# Substitutions in a nanobody directed at a plasmid stabilization protein

The target was a plasmid stabilization protein from Alphaproteobacteria. Its site combined a helical face, bearing both hydrophobic and charged side chains, with neighboring strands.

Target sequence: MIVAFSPRSARDLEALADYIARDNPQRALSFIAELRDACMGLAEFPDRFPLSRVGREGTRQRIFGQYAIIYRVEGQTVRILQVIHAARLA

Starting nanobody: QVQLVESGGGLVQAGGSLRLSCAASGRTAIRIIWGWFRQAPGKEREFVAAILWSNGRTYYADSVKGRFTISRDNAKNTVYLQMNSLKPEDTAVYYCAAVAFFPSSSGDLIFEVYWGQGTQVTVSS

All structures here were computed models of the binder on its target, and all outcomes were predicted from them rather than measured. Residues are numbered sequentially along each chain, without an antibody numbering scheme. Each mutant was made from and compared with the baseline, the best design up to that point.

## F111Q

Predicted binding was far weaker with F111Q in CDR3. The phenylalanine had rested against target F5, L13, I32 and R36, with a backbone hydrogen bond to R36. With glutamine, the binder could not be placed reliably, suggesting that a polar amide was a poor match for this largely hydrophobic patch.

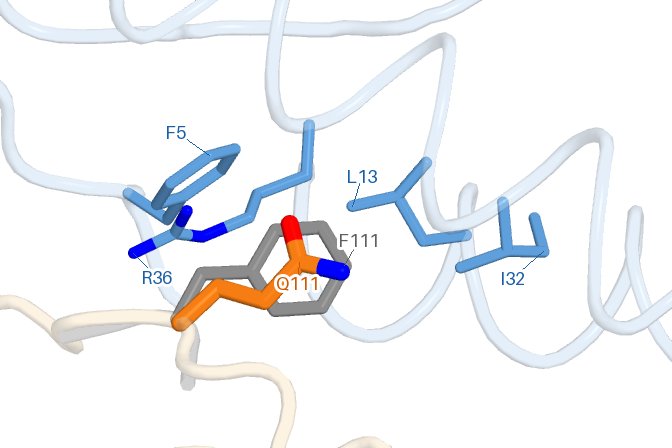
F111Q, with the old side chain in gray, the new one in orange, and target F5, L13, I32 and R36 in blue. Here and below, any dashes link polar atoms that lie close in one sampled model; a bond that most other predictions lack is treated as absent in the text.

## V113E

The CDR3 mutant V113E underperformed in silico. Valine had only grazed target R36, and glutamate just reached target A33. Elsewhere, binder I110 gained contact with target A4, while binder N55 lost its hydrogen bond to target D18 and binder Y59 left target R22. The cost may therefore have come from a shift in the wider interface.

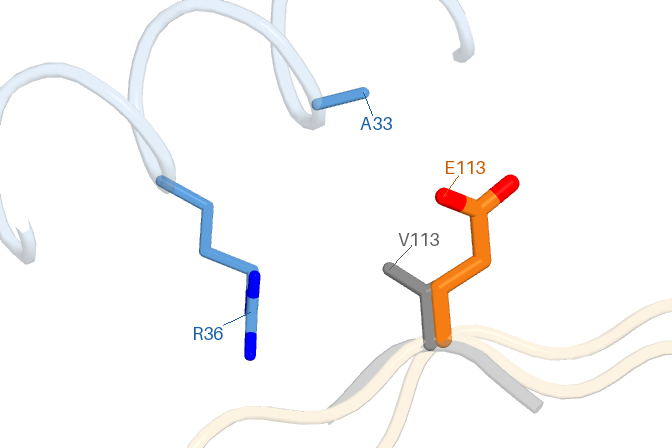
V113E beside target A33 and R36.

## V99K/L109Q/E112Q

Together, the CDR3 substitutions V99K/L109Q/E112Q were predicted to weaken binding greatly. V99 had lain at the edge of target L29 and I32, L109 had met target F5 through packing and a backbone hydrogen bond, and E112 had formed a salt bridge with target R36. No dependable complex emerged. Added charge, reduced hydrophobicity and removal of the acid could each have contributed.

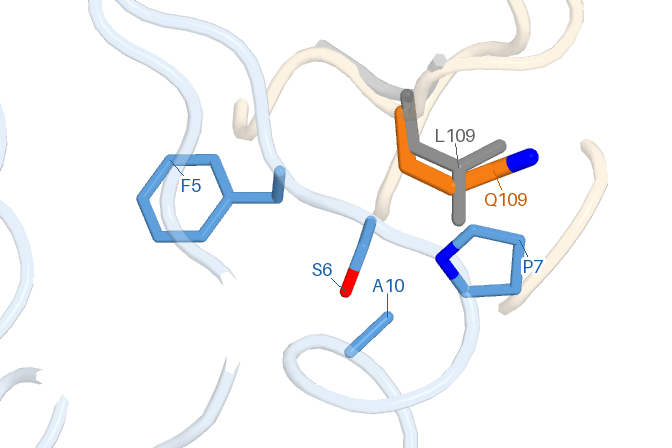
L109Q with target F5, S6, P7 and A10.

## F101R

F101R, also in CDR3, was far inferior by the score. The ring had covered target F5, A10 and L13, whereas the mutant had no well-defined placement. These nonpolar side chains probably offered nothing to compensate for burying a charge.

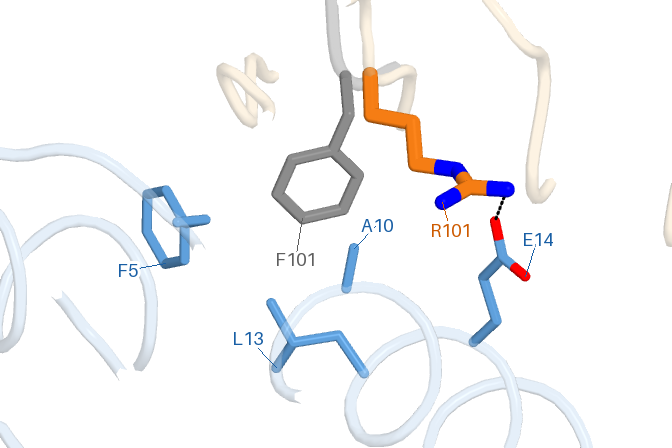
F101R near target F5, A10, L13 and E14.

## S54R/N55S/F101L

Predicted binding was stronger with S54R/N55S/F101L, which became the baseline. In CDR2, arginine turned a marginal contact with target E14 into a salt bridge, although it also approached the like-charged target R11. S55 gave up the hydrogen bond that asparagine had made to target D18. In CDR3, leucine preserved the packing against target F5, A10 and L13. The salt bridge was a plausible source of the gain, but no substitution was tested alone.

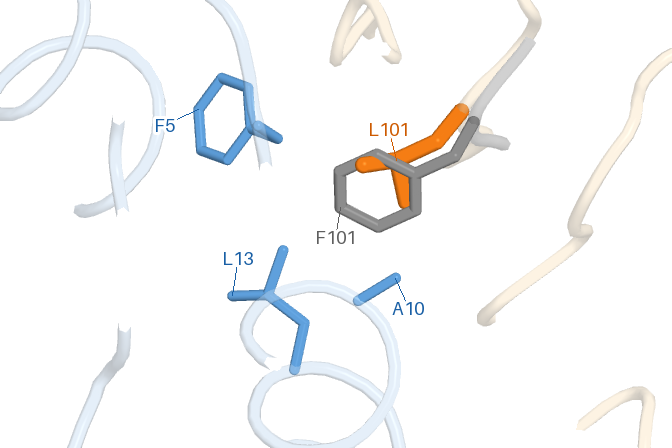
F101L against target F5, A10 and L13.

## V99A

V99A outperformed the baseline in silico and was carried forward. Valine had by then been in contact with target I32, whereas alanine only brushed that residue and target L29. Meanwhile, the binder's own I32, in CDR1, gained contact with target L13. A smaller side chain may have let the neighboring loops settle more favorably.

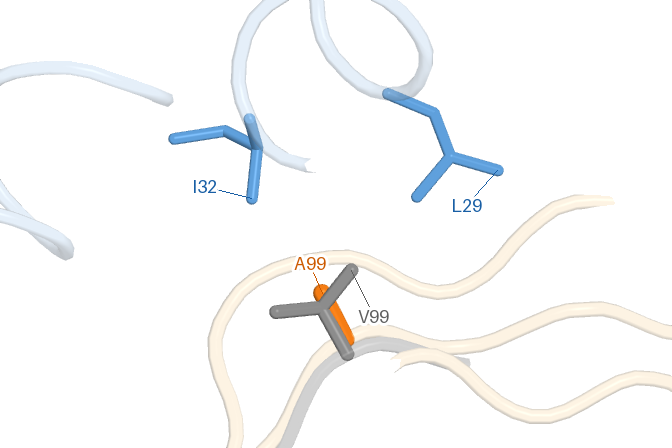
V99A next to target L29 and I32.

## A99R

At the same position, A99R was predicted to weaken binding, so alanine stayed. Arginine reached further, pressing against target L29, I32 and A33 and hydrogen bonding to the backbone of L29. The added contacts apparently did not repay the cost of bulk and charge on a nonpolar surface.

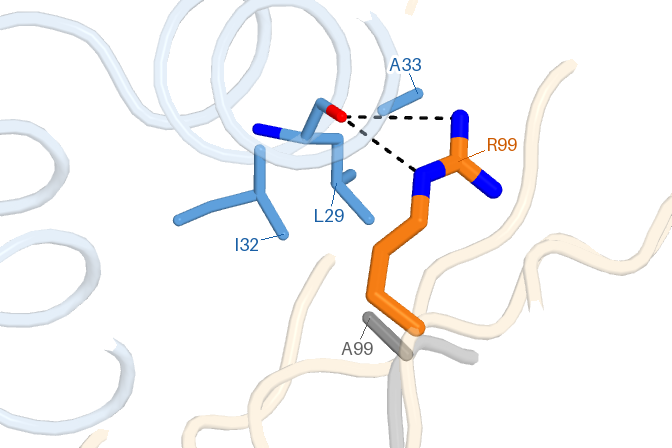
A99R alongside target L29, I32 and A33.

## F111P

F111P underperformed by a wide margin in silico. Proline retained contact with target F5, L13 and R36, including the backbone hydrogen bond, but did not reach target I32. Among other shifts, binder I32 parted from target L13 and binder L52 from target A17. The short, rigid ring probably covered the patch incompletely and may have constrained CDR3.

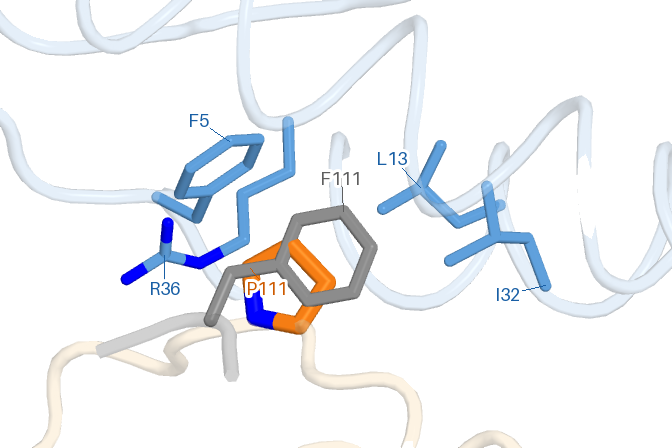
F111P among target F5, L13, I32 and R36.

## F111L

F111L was superior by the score and joined the baseline. Leucine kept the packing against target F5, L13, I32 and R36, along with the backbone hydrogen bond. Binder R54 and A99 gained packing against target E14 and I32, respectively, and binder Y59 hydrogen bonded to target D18, though binder L101 lost target L13. Leucine may have filled the same patch while allowing a better fit elsewhere.

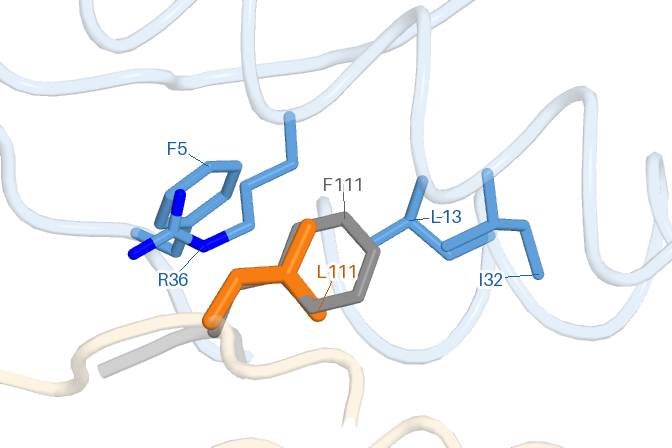
F111L facing target F5, L13, I32 and R36.

## L52V/A99D/E112K

Predicted binding was much weaker for L52V/A99D/E112K. L52 in CDR2 had lain across target E14, A17 and D18, A99 had touched target I32, and E112 had paired with target R36. The mutant's position was uncertain. Shortening residue 52, placing an acid by a hydrophobic surface and reversing a salt-bridge charge were all plausible liabilities, but their effects could not be separated.

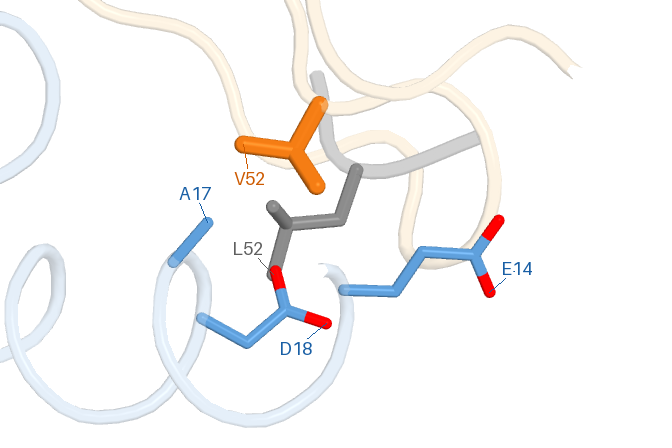
L52V with target E14, A17 and D18.

## W53Y

W53Y in CDR2 left predicted binding about the same and was not retained. Both aromatic residues merely skimmed target E14, consistent with a position that contributed little to the interface.

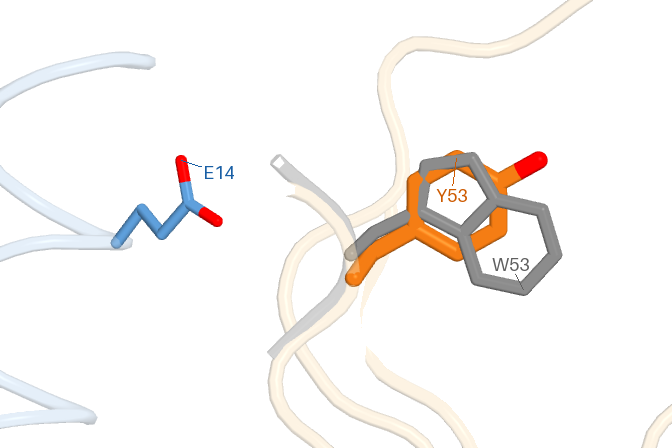
W53Y beside target E14.

## L111A

By the score, L111A was far inferior. Alanine still touched target F5 and R36 and kept the backbone hydrogen bond, but lost target L13 and I32. New contacts from binder L101 to target L13 and binder F37 to target Q26 did not compensate. As with proline, the side chain seemed too short to span the patch.

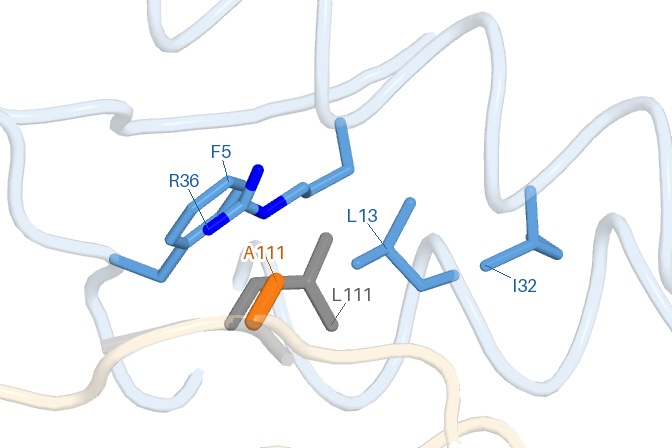
L111A amid target F5, L13, I32 and R36.

## I33P

The CDR1 substitution I33P was predicted to weaken binding sharply. Isoleucine had made only glancing contact with target A17, A28, L29 and I32. Proline packed against target A17 and L29, while binder V113 lost target I32. These changes did not explain so large an effect. Proline may have disturbed the backbone, since it restricts rotation and lacks an amide hydrogen.

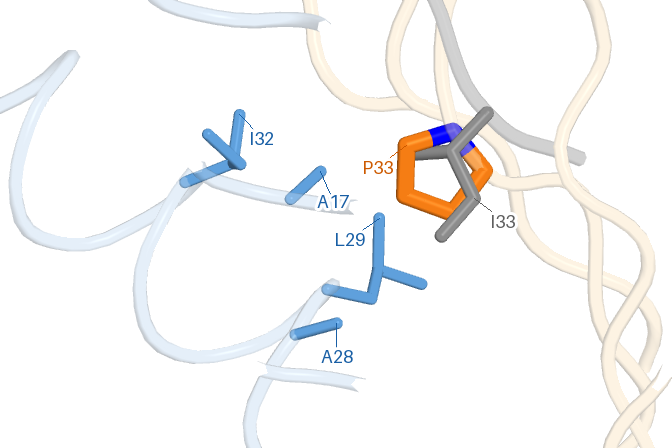
I33P near target A17, A28, L29 and I32.

## I30Y/L109F/V113I

I30Y/L109F/V113I roughly matched the baseline in silico and was not carried forward. In CDR1, residue 30 lost its faint contact with target A10. F109 kept the backbone hydrogen bond to target F5 but moved its packing to target P7 and A10. I113 held only target A33, where valine had also met L29 and I32.

Elsewhere, gains and losses may have balanced. For example, binder D108 gained packing against target F5 and R79, while binder L101 lost target F5 and binder L111 lost target L13.

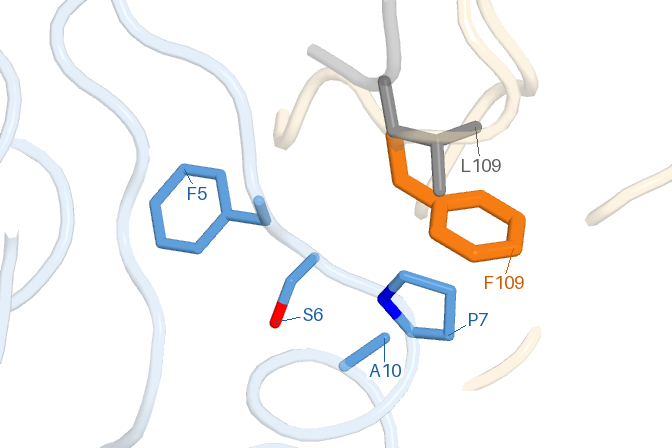
L109F alongside target F5, S6, P7 and A10.

## Y59L/L111V/E112K

Y59L/L111V/E112K underperformed heavily in silico. Y59 in CDR2 had hydrogen bonded to target D18 and lain over target A21, R22 and P25. L111 had filled the hydrophobic patch, and E112 had bridged to target R36. No trustworthy arrangement was found for the mutant. The missing phenol, shorter side chain and reversed charge might all have mattered.

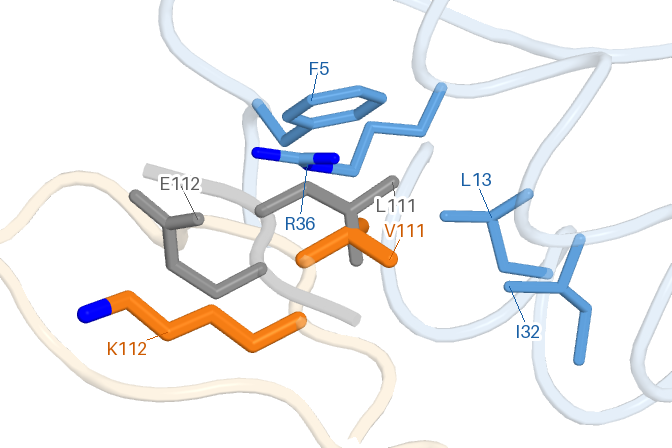
L111V/E112K with target F5, L13, I32 and R36.

## V113Q

With V113Q, predicted binding was weaker. Glutamine exchanged valine's packing against target L29, I32 and A33 for a hydrogen bond to the backbone of L29. Binder I33 and F37 gained contact with target L29 and Q26, respectively, without offsetting the change. Taken with V113E, this suggested a preference for a nonpolar residue here.

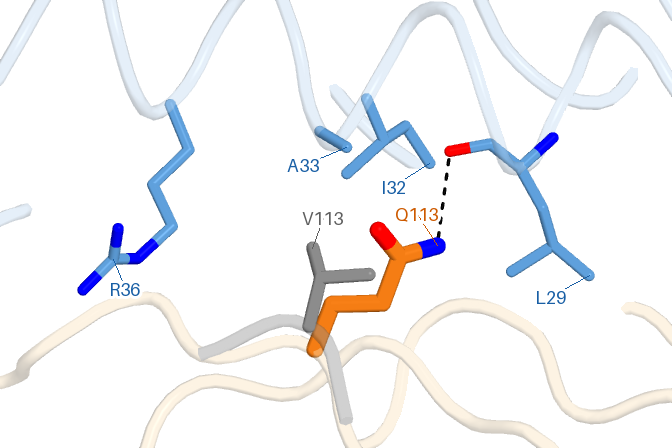
V113Q next to target L29, I32, A33 and R36.

## S54R/N55S/V99A/F101L/F111L

The best design overall carried S54R/N55S/V99A/F101L/F111L. Its predicted binding was far stronger than that of the starting nanobody, and its interface was modelled with confidence.

Final sequence: QVQLVESGGGLVQAGGSLRLSCAASGRTAIRIIWGWFRQAPGKEREFVAAILWRSGRTYYADSVKGRFTISRDNAKNTVYLQMNSLKPEDTAVYYCAAAALFPSSSGDLILEVYWGQGTQVTVSS

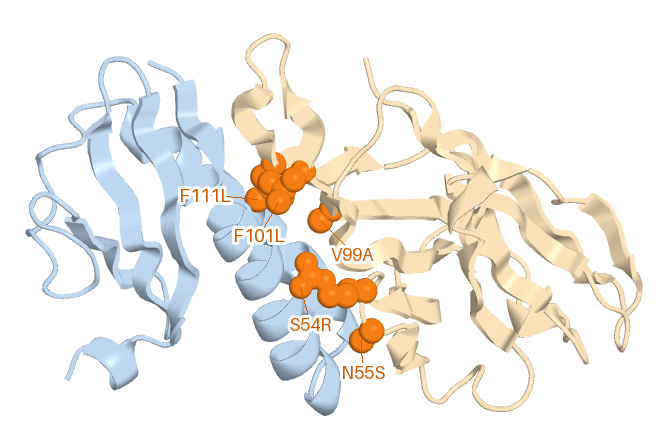
The whole final complex, with the target in pale blue, the binder in pale orange, and side chains that differ from the start as orange spheres.

## What the target asked of a binder

The predictions favored a hydrophobic CDR3 surface over target F5, A10, L13, L29 and I32. Binder position 111 gave the clearest lesson: leucine did best, phenylalanine served, and glutamine, proline and alanine were very costly. Around it, the favored designs had leucine or phenylalanine at 101, a small alanine at 99 and a nonpolar residue such as valine at 113. Binder L109 added a backbone hydrogen bond to target F5, while framework F37 and F47, never varied, covered target P25, Q26 and L29.

Beyond this core, the best model paired binder R54 with target E14, R57 with target D18, D108 with target R79 and E112 with target R36. Binder Y59 also hydrogen bonded to target D18. These pairings suggested a preference for complementary polar groups, although none was tested in isolation.

The predictions disfavored charged or polar side chains on the hydrophobic patch, proline at binder position 33 or 111, and both combinations that reversed the charge of binder E112. An extra hydrogen bond did not rescue a side chain whose chemistry appeared mismatched to the surface beneath it.